# Varying a minibinder against an Alicyclobacillus phosphopantetheinyl transferase

A tryptophan projected from a helix of the target, a 4'-phosphopantetheinyl transferase superfamily protein from Alicyclobacillus, with hydrophobic side chains and several glutamates nearby. A 65-residue helical minibinder lay across this site. All structures and binding effects here came from a prediction model, so they are presumably reasonable guesses rather than measurements.

Target sequence: MELYIMDNYDPHIHRTQGIVPIVFRNFYGQDVSLEKLPAGKPKIRESLGFDFNISHADKMMICGVTRHGMIGVDIEKVTNIDVSIASEFLTHEERHFLMRNGNGNVDDFFRLWTLKEAFVKAIGTGITDDLKAIQFDESVLHQASFSLKEWHFRTLMLGNYRVSICTSEPQDELRFIPLAL

Starting binder: MTREEAKKRAEELIEEIEEYLPSMSDPSRHLFKIIFTLFMYNLRNKKALERIVENLEKLLEKIKQ

Co-folded model of the target and the binder:
């Protein structure tokens, strides 16, 4: 499983429809075309056994690619937001352990947010109210890699950005590949 | 209020907050993006929309100060 990382993302220059075909040609030797899904998850039109997902925040763009099942990825810059206003996507138990000291930790918030966003993107069925359909326990706040039911998660920091990955199947090594475009 | 009334109220608040985007702090702009994302996820959920309206009102009050 590969994570392609661009640290000079500019939305006026870098577009999904241009970047993803370049990644597939240059790193997999495949010419691909994309089609749009109704909820914004782009899909490879050709039946090649790949799945991919793309996410961007501020100056960062990531593209996750797998040969084994479905993938969702999410990236957010960790900022000092008011966590209490933003916690609507959490289950009661998740809100409890995030907020038990009365303020909520922004690092823990963006970990949970990106994990849930990656899950929704891995499902690939579009925008959904299913952010509460997956329940994390408090242990995920201290794990870089874990499984929940059939879903496999990884989470990491790239500088001040939180990155999370969700896959429908177990993955081999996660490789980080700089993308200079 | 009804689901449609809550949705319409949220849309009105979103439009008003958007007028402050050029002068908004980075944390407030990021919080607005998150709340907007949650609005789009909850278009059919009346209770969630009512809470989103409250959160948008709190954000608007903060950015006007």
């Amino acid at each position: 499983m590969e994570l392609y990382i661009m640290d000079n993302y500019d939305p006026h220059i870098h577009r999904t429809q241009g970047i993803v075909p370049i990644v597939f040609r240059n790193f997999y030797g495949q010419d691909v075309s994309l089609e749009k899904l109704p909820a914004g998850k782009p899909k490879i039109r050709e039946s090649l056994g790949f799945d991919f997902n793309i996410s961007h925040a501020d100056k960062m763009m990531i593209c996750g690619v797998t040969r084994h099942g479905m993938i969702g990825v999410d990236i957010e810059k960790v900022t000092n937001i008011d966590v209490s206003i933003a916690s609507e996507f959490l289950t009661h138990e998740e809100r409890h352990f995030l907020m038990r000291n009365g303020n909520g930790n922004v690092d823990d918030f963006f970990r949970l947010w990106t994990l849930k966003e990656a899950f929704v993107k891995a499902i690939g069925t579009g925008i959904t109210d299913d952010l509460k359909a997956i329940q994390f326990d408090e242990s995920v706040l201290h794990q870089a890699s874990f499984s929940l039911k059939e879903w496999h998660f990884r989470t990491l920091m790239l500088g001040n950005y939180r990155v999370s990955i969700c896959t429908s199947e177990p993955q081999d090594e996660l490789r980080f590949i700089p993308l200079a475009l | 209020m009804t689901r449609e009334e809550a949705k319409k109220r949220a849309e009105e608040l979103i439009e008003e907050i958007e007028e402050y985007l050029p002068s908004m702090s980075d944390p407030s702009r990021h919080l607005f993006k998150i709340i907007f994302t949650l609005f789009m996820y909850n278009l059919r959920n009346k209770k969630a929309l009512e809470r989103i309206v409250e959160n948008l009102e709190k954000l608007l009050e903060k950015i006007k100060q």

The binder's second helix met that tryptophan, Trp113, and its third reached the target's Ile85 and Glu88. Each variant was built on the best design so far, called the reference.

## The ends of the second helix

The first variant combined L31I and Y41F, and predicted affinity was far lower. No reliable pose emerged. The binder's Leu31 had rested against the target's Ile81, Ile85 and Ala86, while its Tyr41 had hydrogen-bonded to the target's Glu117. Phenylalanine lacks the hydroxyl for that bond, a plausible cause, though the branched isoleucine may also have fitted poorly.

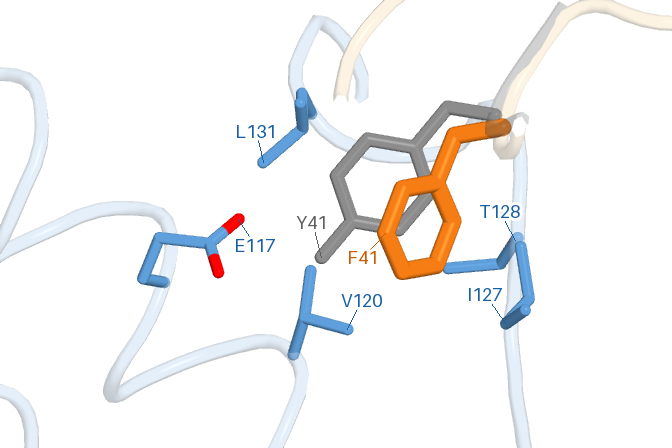
Y41F overlaid on the earlier pose near target Glu117 and Leu131, with the old side chain gray, the new one orange and target residues blue. Only one of the repeated predictions is pictured each time, with dashes for its possible hydrogen bonds; the text follows the consensus of the predictions, so the two can differ.

With D26E and H30Q, predicted affinity rose. Binder Asp26 had lacked a steady partner, whereas the longer glutamate formed a salt bridge with the target's Lys77, despite approaching its Asp58. Gln30 kept the histidine's hydrogen bond to target Glu76 and added one to the Lys77 backbone. Either change could have helped, and both entered the reference.

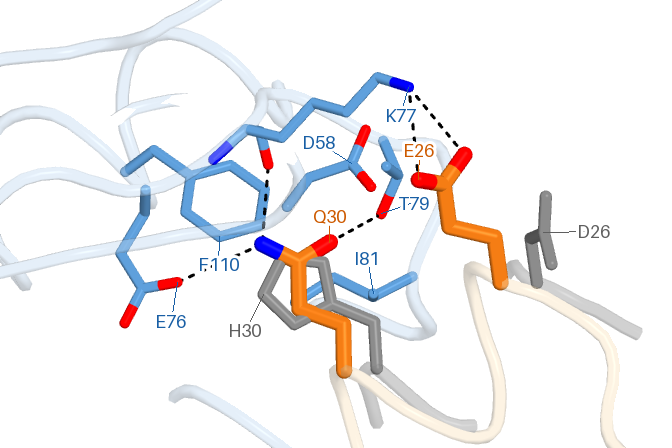
H30Q and D26E beside target Asp58, Glu76, Lys77 and Thr79.

## The third helix and the central contacts

A6V with N55K lowered predicted affinity. Position 6, in the first helix, had no steady target contact either way. In the third helix, Asn55 had hydrogen-bonded to the target's Glu88; lysine lay against Ile85 and Glu88 without forming a salt bridge. It may have introduced a charge that found no partner.

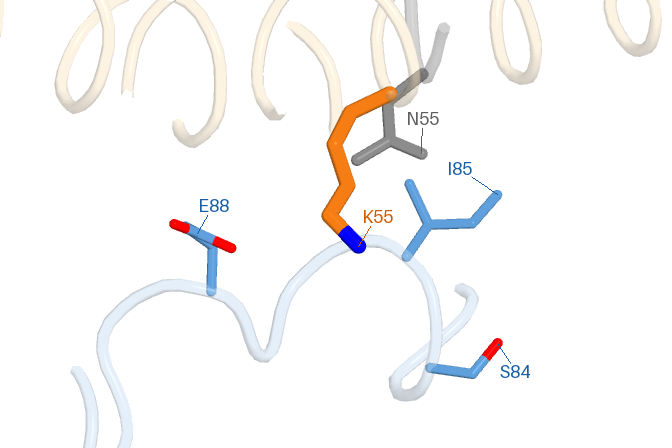
N55K near target Ser84, Ile85 and Glu88.

Q30Y, K33R and Y41N together gave much lower predicted affinity and no trustworthy pose. In the reference, binder Gln30 and Lys33 both engaged the target's Glu76, and Tyr41 bonded to its Glu117. A bulky ring at 30 or a short reach at 41 could each have disrupted these interactions.

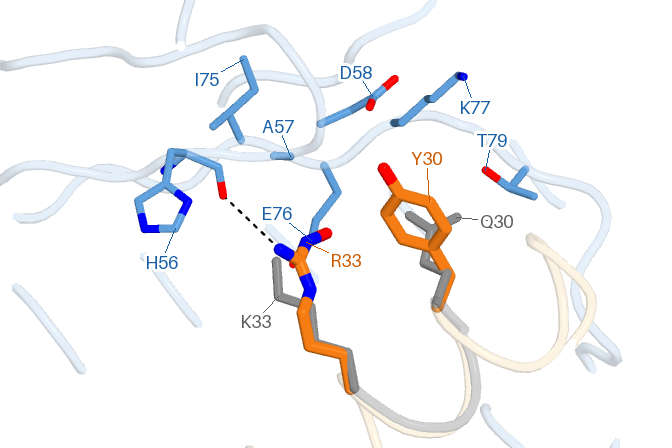
Q30Y and K33R near target His56, Glu76 and Lys77.

For M40Q with R51L, predicted affinity was lower. Neither residue at binder position 40 held a steady contact. Leu51 still touched the target's Glu88 but could not reproduce the arginine's salt bridge, the likelier source of the decline.

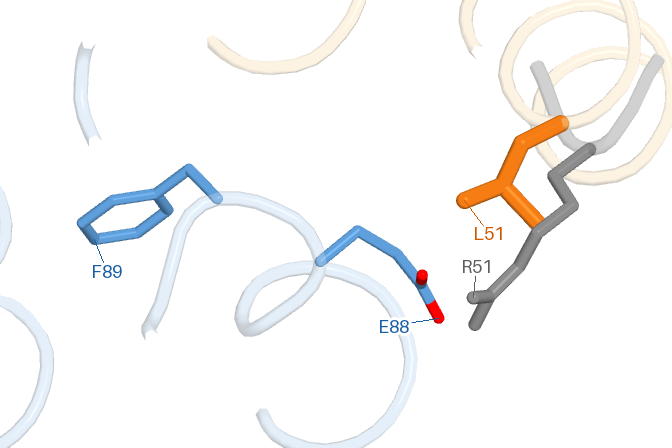
R51L beside target Glu88 and Phe89.

P27E and L38Y left predicted affinity about the same. Binder Pro27 had only grazed a target loop, where glutamate now met Asn80. Leu38 had packed against the target's Phe89 and Trp113; tyrosine kept Phe89 but exchanged Trp113 for Lys132. The site apparently accommodated a ring, and the reference stayed unchanged.

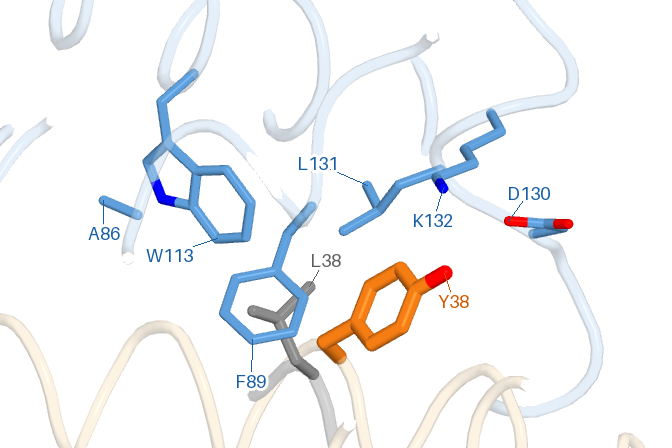
L38Y among target Phe89, Trp113 and Lys132.

The combination of K33Q, N42F and L43R sent predicted affinity far lower, leaving the pose uncertain. Neutral glutamine could not keep binder Lys33's salt bridge to the target's Glu76. Positions 42 and 43, in a binder loop, had offered little or no contact, but their new side chains might have disturbed that loop.

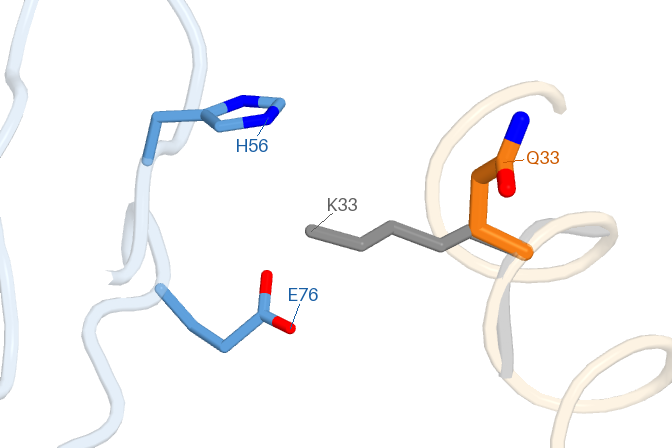
K33Q superimposed on the earlier pose, with target His56 and Glu76.

When K33R, L43M and R51V were combined, predicted affinity fell. Binder Arg33 preserved the salt bridge to target Glu76, and Met43 stayed clear of the interface. Val51, like leucine before it, touched the target's Glu88 without pairing with its charge, again suggesting that the arginine's salt bridge mattered.

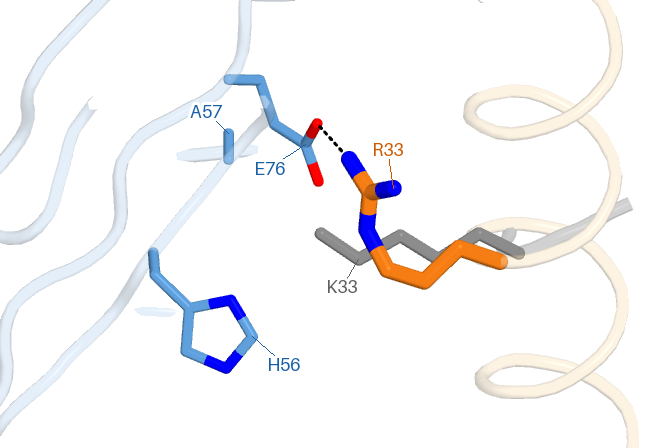
K33R next to target His56, Ala57 and Glu76.

## Around the target's Glu117 and Phe89

Y41R with N55M produced higher predicted affinity. Binder Arg41 turned the tyrosine's hydrogen bond with target Glu117 into a salt bridge. Met55 gave up asparagine's bond to the target's Glu88 but packed against Ile85, Glu88 and Phe89. An uncharged, flexible chain may have suited that largely nonpolar surface better than lysine had. The pair became part of the reference, with their separate contributions unresolved.

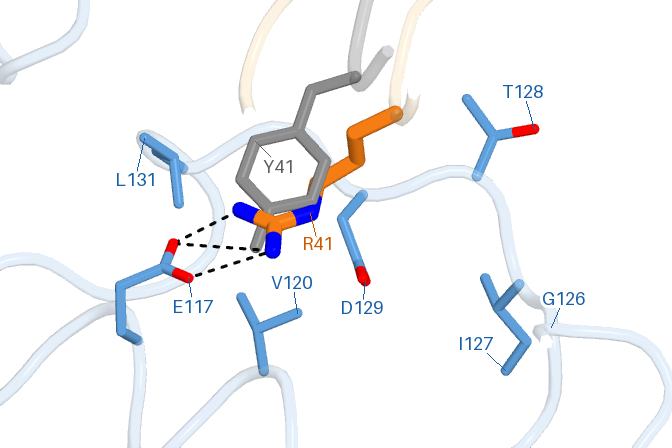
Y41R near target Glu117, Val120 and Leu131.

After L38I, N42L and K58R, predicted affinity was essentially unchanged. Binder Ile38 retained the target's Phe89 and Trp113 and added Leu131. Leu42 settled along the target loop from Thr128 to Leu131, which asparagine had scarcely reached. Binder Arg58 kept the lysine's salt bridge to target Glu88 and gained a hydrogen bond to Ser84. The contacts did not explain the lack of benefit, and none of these changes was kept.

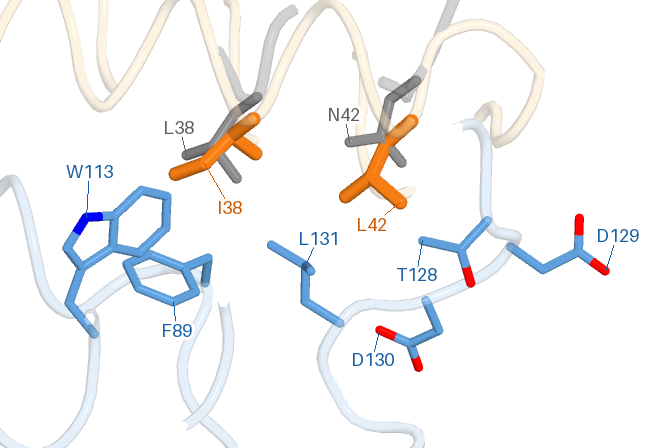
L38I and N42L with target Phe89, Trp113 and the Thr128 to Leu131 loop.

L38A, N42L and M55Y also made little difference to predicted affinity. Binder Ala38 lost the target's Trp113 but kept Phe89, Leu42 met target Asp130, and Tyr55 covered Ile85 and Glu88 without reaching Phe89. Size at 38 seemed negotiable, although the other changes might have compensated. The reference remained in place.

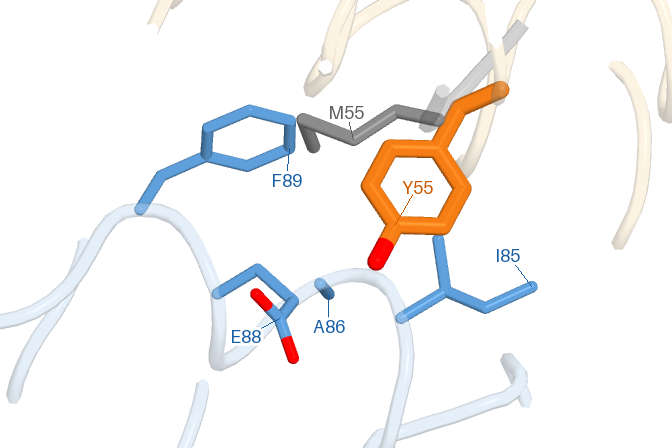
M55Y against target Ile85, Glu88 and Phe89.

## Along the face of the second helix

L31Q, T37K and R41H raised predicted affinity. Binder Gln31 traded leucine's packing on target Ile85 and Ala86 for contact with Ile81 and a hydrogen bond to the Asp82 backbone. Where Thr37 had merely brushed the target, lysine lay along Trp113 and formed a salt bridge with Glu76, using both its hydrocarbon stem and its charged tip. His41 hydrogen-bonded to the target's Glu117 and the Asp129 backbone, so a salt bridge seemed unnecessary there. All three changes passed into the reference as a group.

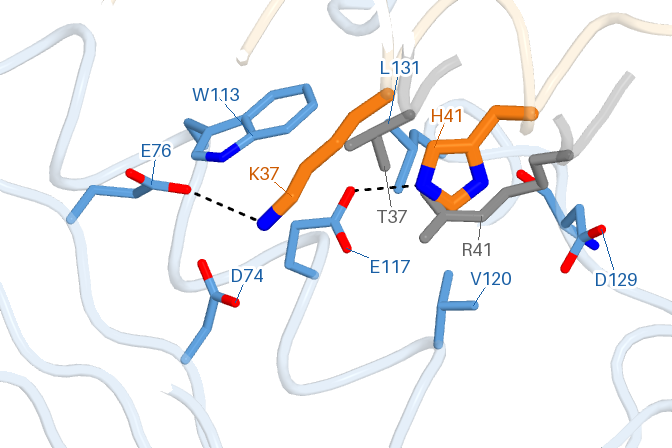
R41H and T37K among target Glu76, Trp113, Glu117 and Asp129.

Predicted affinity under Q31E and I35V was lower. Binder Glu31 kept the backbone bond to target Asp82, and Val35 touched the target's Ile85, which isoleucine had hardly done. Elsewhere, binder Gln30 lost its bond to the Lys77 backbone. The contacts gave no clear cause, though a negative charge near Asp82 may have been unfavorable.

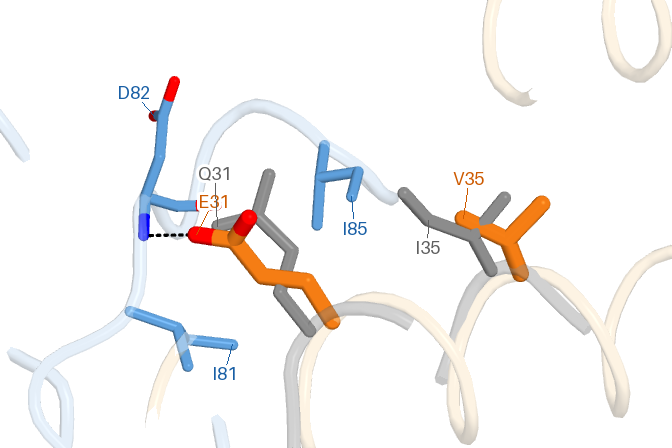
Q31E and I35V near target Ile81, Asp82 and Ile85.

L38E plus R51Y brought a steep drop in predicted affinity, with no dependable pose. Binder Leu38 had sat against the target's Glu88, Phe89 and Trp113, probably a poor setting for a carboxylate. Tyr51 also removed the charge that had paired with Glu88.

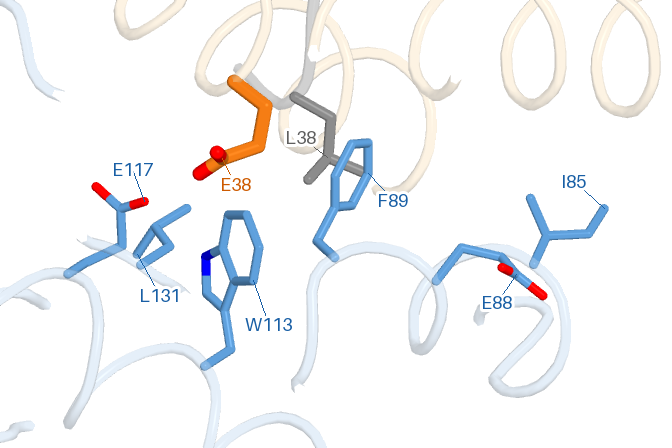
L38E among target Glu88, Phe89, Trp113 and Glu117.

With I34E and R51Q, predicted affinity was much lower, and the model could not place the binder with confidence. Its Ile34 had nestled among the target's Ile85, Phe110 and Trp113, where burying a charge would likely be costly. Gln51 additionally forfeited the salt bridge to target Glu88.

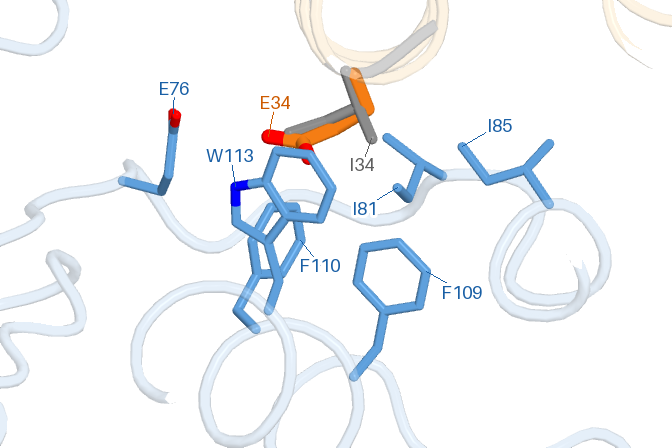
I34E laid over the earlier pose, among target Ile85, Phe110 and Trp113.

A variant carrying Q31L, K37A and L38R had far lower predicted affinity, and its pose shifted. Binder Leu31 regained hydrophobic packing but lost the bond to the target's Asp82 backbone, while Ala37 reached neither Glu76 nor Trp113. Arg38 found a salt bridge with target Glu117, yet this apparently could not offset those losses or the crowding of a charged residue against Phe89 and Trp113.

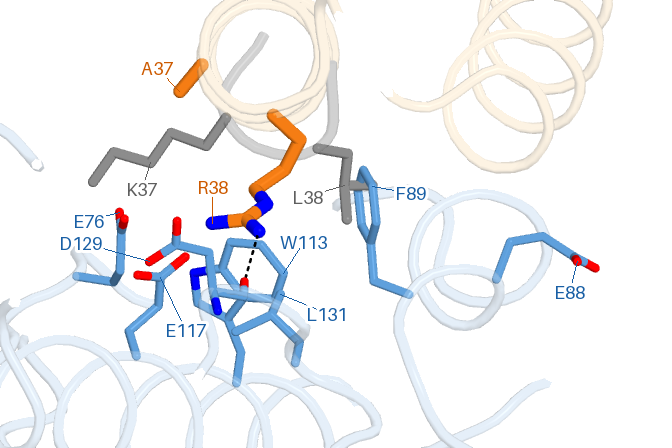
L38R and K37A near target Glu76, Phe89, Trp113 and Glu117.

E26K with L38S reduced predicted affinity sharply. Binder Lys26 paired with the target's Asp58 but now faced the like charge of Lys77, its former partner. Ser38 touched only target Ile85, losing both aromatic neighbors. Since alanine had been tolerated at 38 in another combination, serine's polarity or the charge reversal seemed likelier causes than size alone.

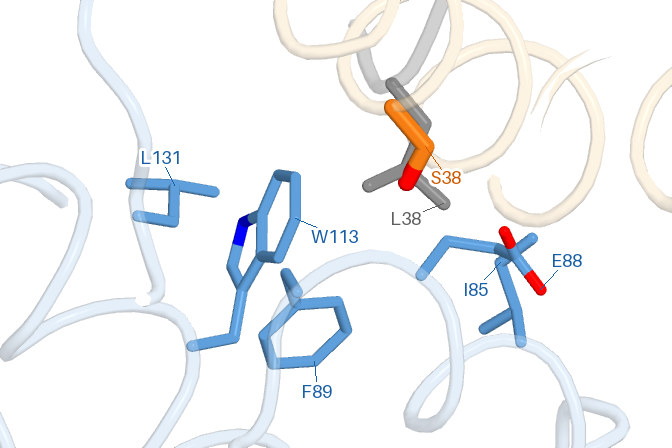
L38S with target Ile85, Phe89 and Trp113.

For P27L and Q30F, predicted affinity came out far lower. Binder Leu27 remained marginal, like the proline. Phe30 still packed on the target's Ile81 and Phe110 but could not hydrogen-bond to Glu76 or the Lys77 backbone, and neighboring Gln31 lost its contacts. Together with the tyrosine variant, this suggested that a large ring fitted poorly at 30.

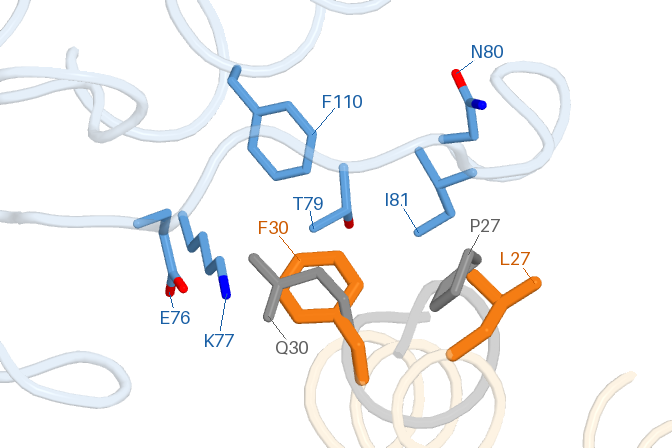
Q30F and P27L near target Glu76, Lys77, Asn80 and Ile81.

## The interface as a whole

The best design was the reference established by L31Q, T37K and R41H. Relative to the start it carried D26E, H30Q, L31Q, T37K, Y41H and N55M, with a confidently modelled interface and far higher predicted affinity.

Final binder: MTREEAKKRAEELIEEIEEYLPSMSEPSRQQFKIIFKLFMHNLRNKKALERIVEMLEKLLEKIKQ

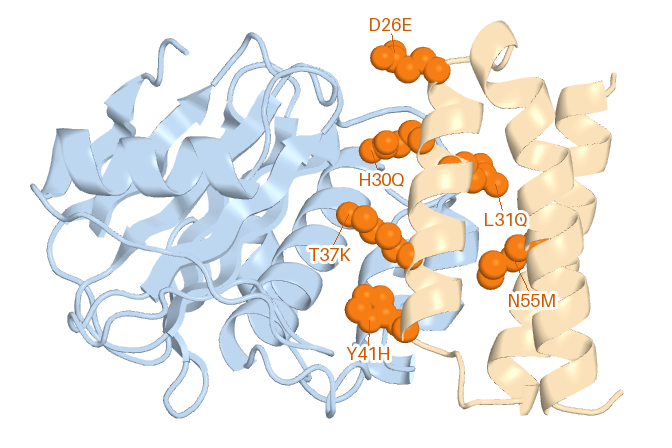
The final complex, with the target pale blue, the binder pale orange and side chains that differ from the start as orange spheres.

The predictions favored a hydrophobic center with well-matched polar groups around it. Binder Ile34 and Leu38 covered the target's Ile85, Phe89, Phe110 and Trp113. Position 38 accepted alanine, isoleucine and tyrosine, while Met55 extended the packing on Ile85.

Around that center, the preferred design placed binder Gln30, Lys33 and Lys37 on the target's Glu76, and Arg51 on its Glu88. Position 41 appeared to need a donor long enough to reach target Glu117, as tyrosine, arginine and histidine were. Binder Glu26 paired with the target's Lys77, and Gln31 bonded to its Asp82 backbone.

Because changes always came in groups, the warnings remain inferences. The predictions argued against a charge at binder position 34, a charge or serine at 38, large rings at 30, and removing the positive charges at 33, 37 or 51.